The target was a polyketide cyclase from Xanthomonadales.

Target sequence: MASKADIATEFLSLCASGKVREAYDRHVAENFRHHNAYFPGDRDALLTAMEQSAQSEPNKSFTVRQTIESADRVAVMSHLRRAQVDLEYAVVHILRFEQGRIVEMWDVAQEIPRDSPNQLGMF

Starting nanobody, numbered sequentially along the chain: QWQLVESGGGLVQAGGSLRLSCTASGFTVSDYHMGWYRQTAGNEREWVAFILTSGSTRYADSVKGRFTISRDNAKNTVYLQMNSLKPEDTAVYYCAALTSPFGGYSWGQGTPVTVSS

All structures and binding changes were predicted by a computational model rather than measured.

The first variant changed Gly103 to Lys and Tyr105 to Leu in the binder's CDR3. The starting design, the initial reference, had no reliable placement on the target, so its residues had no assignable contacts. The mutations were expected to leave binding about as it was. The placement remained uncertain, and neither was kept.

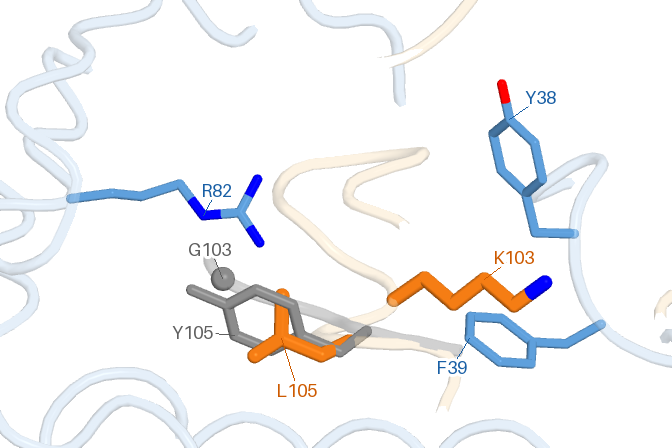
Gly103 to Lys and Tyr105 to Leu, with the old binder overlaid on the new pose, old side chains gray, new ones orange, and target Tyr38, Phe39 and Arg82 blue. These views use one predicted model apiece and draw its polar contacts as dashes; the text follows the consensus of the predictions, so the two can differ.

The next variant combined His33 to Tyr in CDR1, Arg58 to Lys in CDR2 and Phe102 to Asp in CDR3. There was reason to expect weaker binding. Replacing an aromatic ring with a charge may have removed useful hydrophobic surface, but no dependable structure supported this.

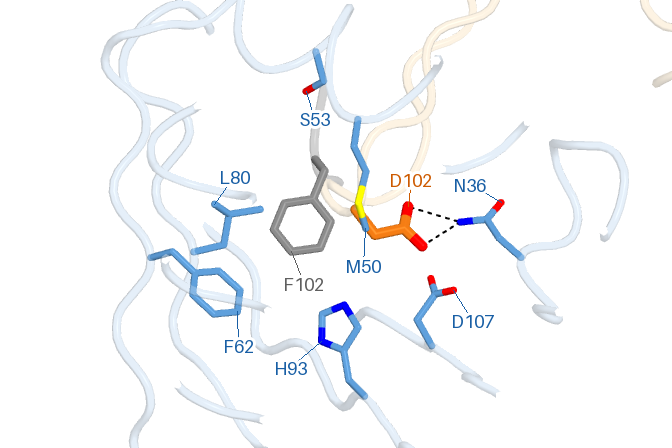
Phe102 to Asp, with target Met50, Phe62, Leu80 and His93.

With Leu98 to Arg, Thr99 to Arg and Gly104 to Ser, all in CDR3, the binder appeared in the model to bind less tightly than the reference. The more positive loop found no clear placement, leaving the loss unexplained.

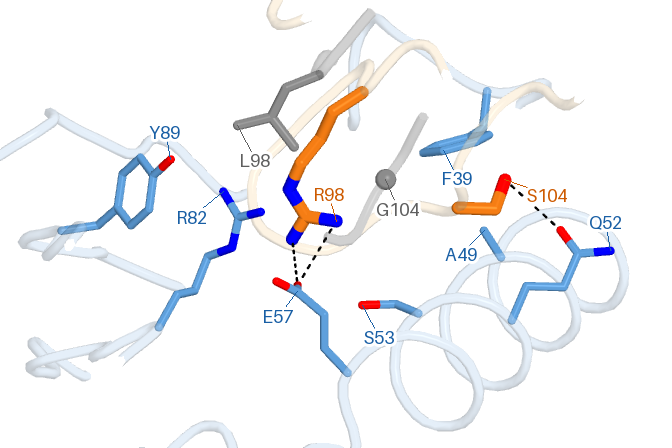
Leu98 to Arg and Gly104 to Ser, with target Phe39, Glu57 and Arg82.

Arg58 to His, paired with Pro101 to Val in CDR3, seemed to hurt predicted binding. Losing proline may have loosened the loop, although no contacts could be assigned and the two effects could not be separated.

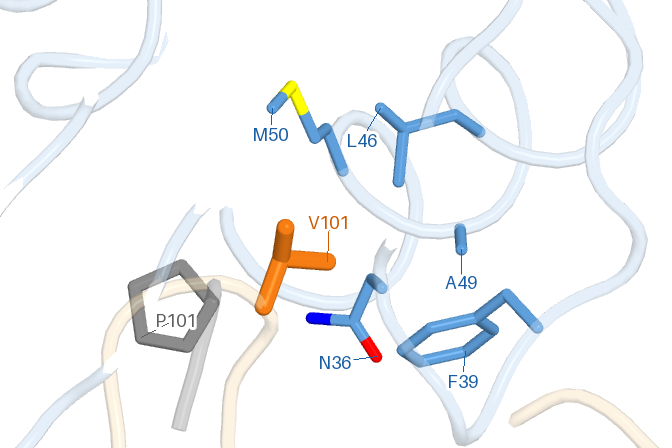
Pro101 to Val, with the old binder overlaid on the new pose, beside target Phe39, Leu46 and Met50.

In the variant carrying Arg58 to Asn, Pro101 to Ile and Gly103 to Thr, computed binding was diminished. The complex was again poorly defined. Proline and glycine often shape turns, which branched side chains might have disturbed.

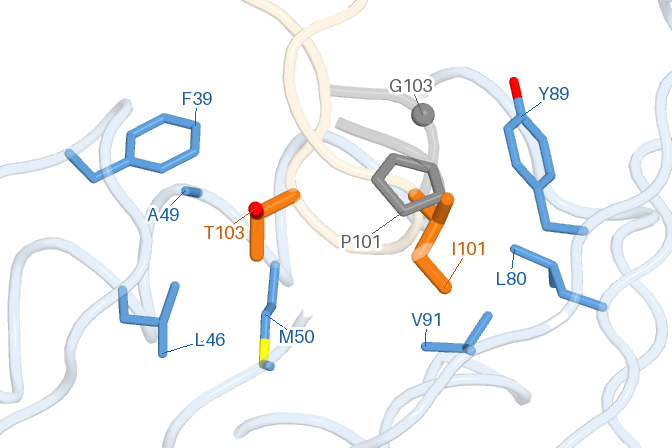
Pro101 to Ile and Gly103 to Thr, with target Phe39, Leu80, Tyr89 and Val91.

Tyr32 to Lys in CDR1 was combined with Arg58 to Asp and Tyr105 to Arg. The modelled affinity was lower than that of the reference, with no trustworthy contacts to show why. The starting design remained the reference.

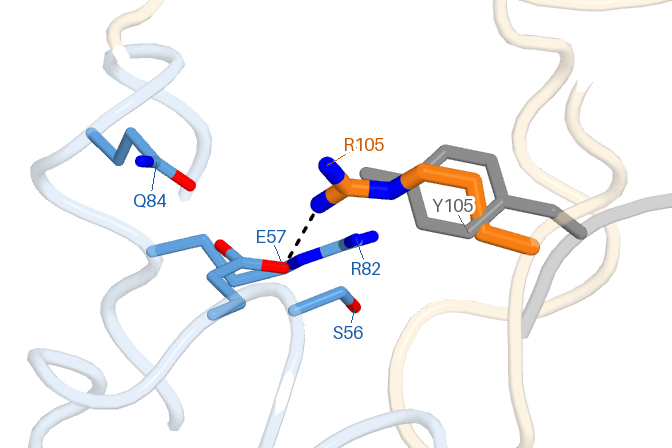
Tyr105 to Arg, with target Ser56, Glu57, Arg82 and Gln84.

Ser100 to Phe, alone in CDR3, was expected to leave binding essentially unchanged. The new ring rested against target Asn36 and Tyr38, but these contacts brought no clear advantage, and the mutation was dropped.

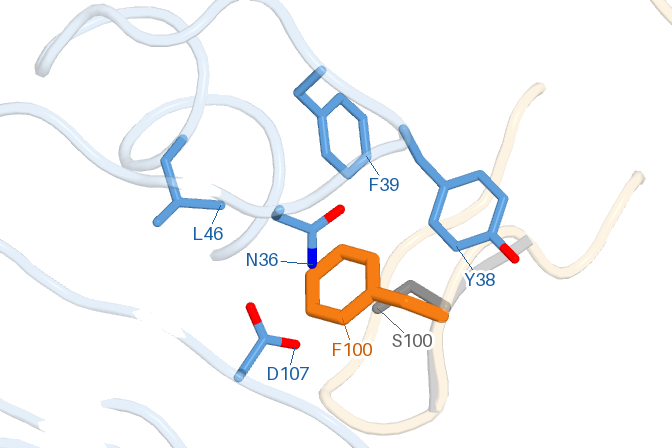
Ser100 to Phe, with target Asn36, Tyr38 and Phe39.

Another variant of the starting design paired Leu98 to Glu with Gly104 to Ser. There was reason to expect stronger binding, and it became the reference. Binder Glu98 formed a salt bridge with target Arg82, and binder Ser104 lay against target Phe39. The same serine had accompanied arginines at positions 98 and 99 in a variant that fared worse. This pointed to charge pairing with target Arg82 as the likelier cause, although neither mutation was tested alone.

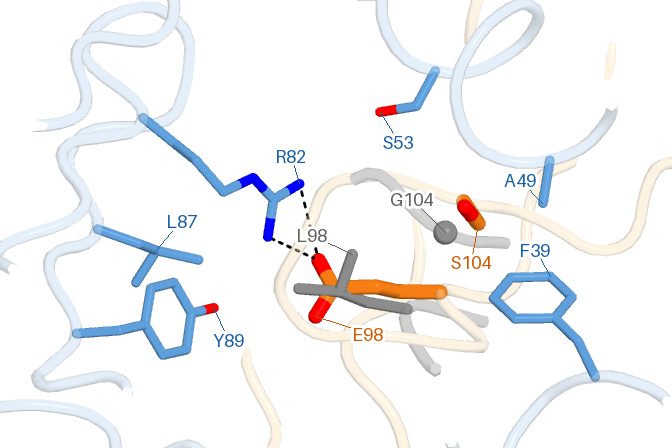
Leu98 to Glu and Gly104 to Ser, with target Phe39, Arg82 and Tyr89.

Arg58 to Tyr, Thr99 to Ile and Ser104 to Arg followed. Binder Arg58 had hydrogen-bonded to the backbone of target Val85, close to the like charge of target Arg114. Binder Thr99 had grazed target Tyr38, and Ser104 had met target Phe39. The variant appeared in the model to bind about as tightly and was not kept. Binder Tyr58 contacted target Val85 and Asp86 and hydrogen-bonded to Arg114, while binder Ile99 met target Tyr38 and binder Arg104 met target Tyr38 and Phe39. These gains may have been offset by lost backbone hydrogen bonds from binder Pro101 and Phe102 to target Arg82 and Ser53, respectively.

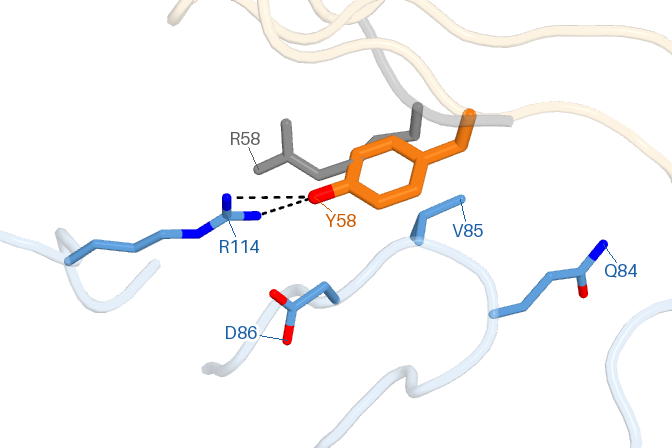
Arg58 to Tyr, with target Gln84, Val85, Asp86 and Arg114.

Ser104 to Arg alone, at the position facing target Phe39, seemed not to matter for predicted binding. The arginine kept that contact and added a hydrogen bond to target Gln52, and CDR2 gained contacts with target Asp86 and Leu87. However, binder Pro101 lost its hold on target Arg82, Tyr89 and Ala109, suggesting an even trade. Serine was retained.

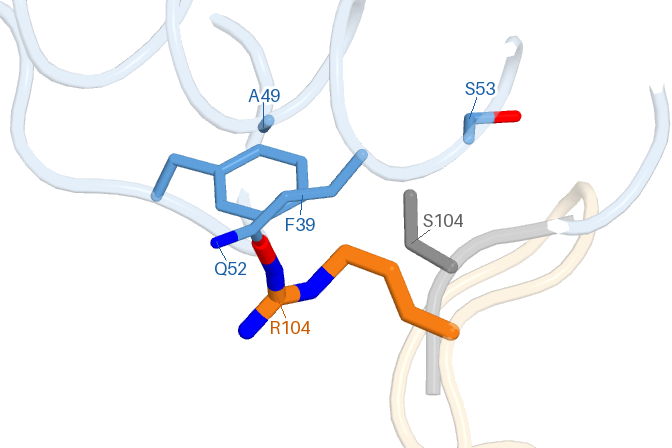
Ser104 to Arg, with target Phe39, Ala49, Gln52 and Ser53.

Glu98 to Leu was then paired with Phe102 to Arg. The glutamate had bridged to target Arg82, while the phenylalanine had packed against target Leu80 and Val91, its backbone hydrogen-bonding to target Ser53. Computed binding was greatly diminished, and the binder could no longer be placed reliably. Removing the salt bridge while putting a charge at a hydrophobic contact probably undermined two anchors at once.

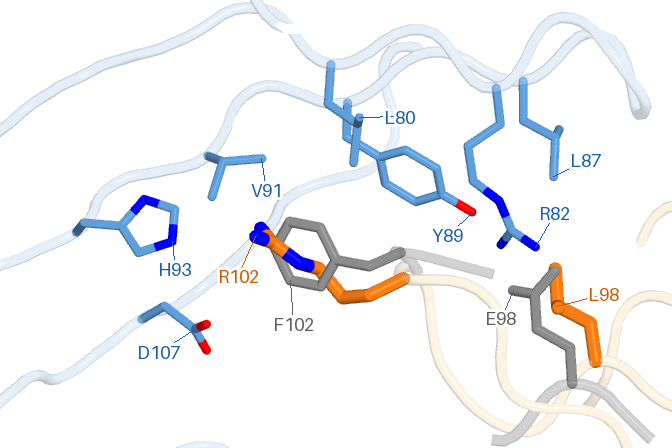
Phe102 to Arg and Glu98 to Leu, with target Leu80, Arg82 and Val91.

Thr99 to Lys replaced a residue that had only brushed target Tyr38. The modelled affinity was higher, and this variant became the reference. The lysine made only glancing contact with target Tyr38 and Phe39, so the contacts did not explain the gain.

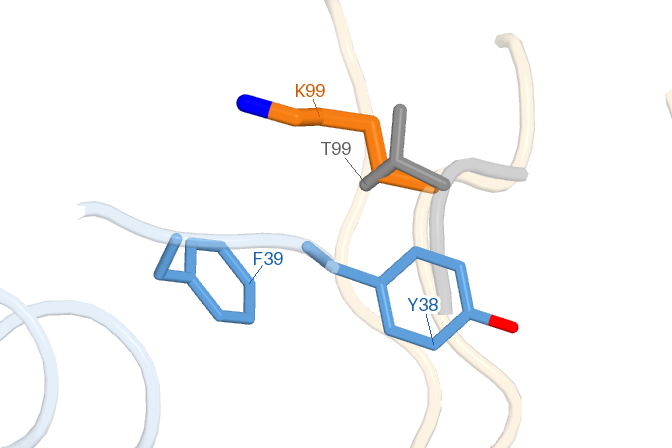
Thr99 to Lys, with target Tyr38 and Phe39.

The next variant carried Lys99 to Val, Phe102 to Arg and Ser104 to Tyr. The lysine had skimmed target Tyr38 and Phe39, the phenylalanine had sat against target Leu80, Val91 and His93, and the serine against target Phe39. The set was expected to weaken binding and was discarded. Binder Arg102 formed a salt bridge with target Asp107 amid Leu80, Tyr89, Val91 and Ala109, but lacked the phenylalanine's backbone hydrogen bonds to target Ser53 and Lys60. Binder Tyr104 reached target Phe39, Met50 and Ser53, while binder Val99 stayed peripheral. Burying a charge may have cost more than the salt bridge returned, though losing the lysine could also have contributed.

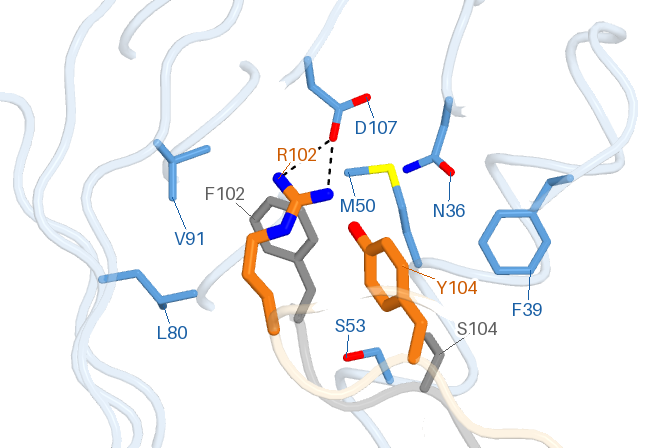
Phe102 to Arg and Ser104 to Tyr, with target Phe39, Leu80, Val91 and Asp107.

His33 to Arg, Ser100 to Val and Pro101 to Gln were tested together. The histidine had hydrogen-bonded to target Glu111, and the serine had touched target Tyr38 and Phe39. The proline had nestled against target Tyr38, Tyr89 and Ala109, with a backbone hydrogen bond to target Arg82. There was reason to expect much weaker binding, and no credible binding geometry remained. Loss of the rigid, nonpolar proline was a plausible cause, but was not isolated.

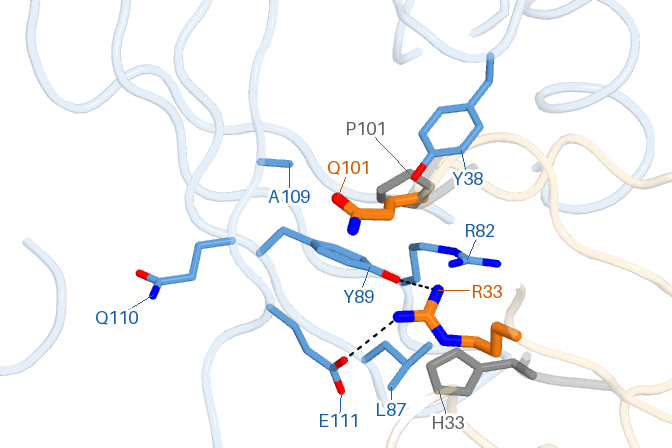
Pro101 to Gln and His33 to Arg, with target Tyr38, Tyr89, Ala109 and Glu111.

With Asp31 to Ser, at a CDR1 position lacking any persistent target contact, the binder appeared in the model to bind about as tightly. The serine also made no lasting contact, which probably explained the result, and it was not kept.

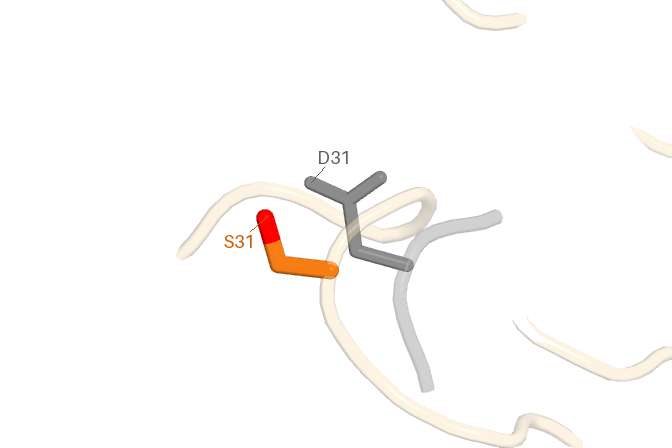
Asp31 to Ser, with no target residue near enough to be drawn.

Tyr105 to Pro removed a side chain that had leaned on target Ser56 and hydrogen-bonded to target Glu57 and Arg82. It seemed to make little difference to predicted binding and was not adopted. The proline made no stable contact, and binder His33 lost its bond to target Glu111. New interactions may have compensated, including a salt bridge from binder Arg58 to that glutamate and packing of binder Tyr32 and Lys99 against target Tyr38.

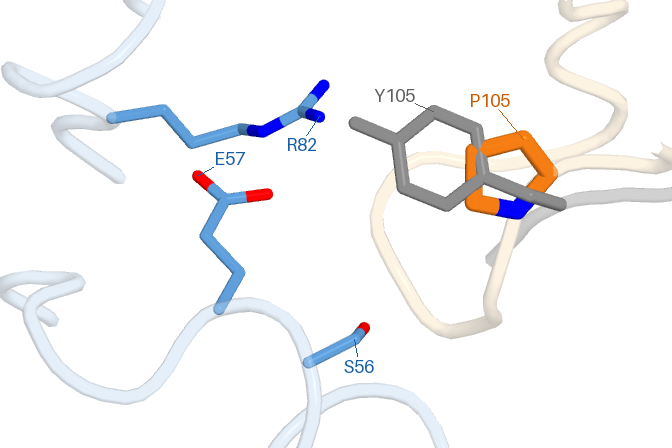
Tyr105 to Pro, with target Ser56, Glu57 and Arg82.

Tyr32 to Arg in CDR1 was combined with Leu52 to Val and Ser54 to Asp in CDR2. Of the old residues, only the leucine had consistently touched the target, at Leu87. Computed binding was greatly enhanced, and the variant became the reference. Binder Asp54 formed a salt bridge with target Arg114, whereas binder Val52 only grazed target Leu87 and binder Arg32 made no lasting contact. Framework Trp107 also came to rest on target Ser56. The new charge pair was the likeliest explanation, perhaps also easing repulsion between binder Arg58 and target Arg114, but no mutation could be credited alone.

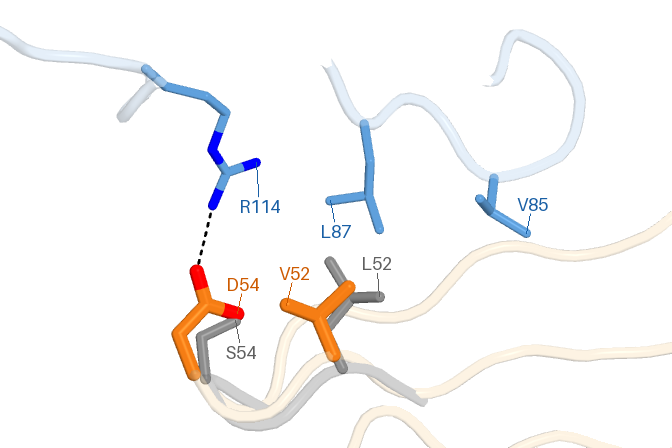
Leu52 to Val and Ser54 to Asp, with target Val85, Leu87 and Arg114.

This variant was the best overall, with a confidently modelled interface and far better predicted binding than the start. It carried Tyr32 to Arg, Leu52 to Val, Ser54 to Asp, Leu98 to Glu, Thr99 to Lys and Gly104 to Ser.

Final sequence: QWQLVESGGGLVQAGGSLRLSCTASGFTVSDRHMGWYRQTAGNEREWVAFIVTDGSTRYADSVKGRFTISRDNAKNTVYLQMNSLKPEDTAVYYCAAEKSPFGSYSWGQGTPVTVSS

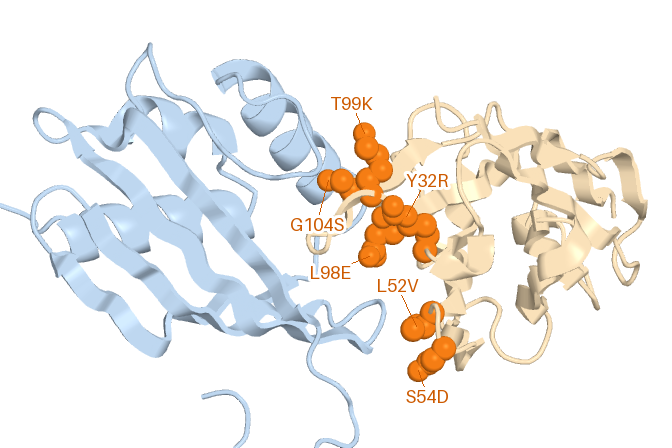
The final complex, with the target pale blue, the binder pale orange and side chains that differ from the start as orange spheres.

Overall, the predictions favored acidic side chains at binder positions 98 and 54, opposite target Arg82 and Arg114, together with a nonpolar CDR3 tip. There, binder Pro101 fitted against target Tyr38, Tyr89 and Ala109, and binder Phe102 against target Leu80 and Val91, while the backbone of binder Gly103 hydrogen-bonded to target Ser53 and Ser56. Around this core, binder Tyr37, Trp47, Phe50 and Arg58 covered the target stretch from Gln84 to Leu87, and binder His33 bonded to target Glu111. Lysine was preferred to threonine at position 99 for no evident structural reason, serine sufficed at 104, and positions 31 and 105 each tolerated a lone substitution.

The predictions disfavored every variant that replaced binder Pro101 or put a charge at position 102, although each also carried other mutations. They likewise gave no advantage to extra contacts gained while that proline lost its own.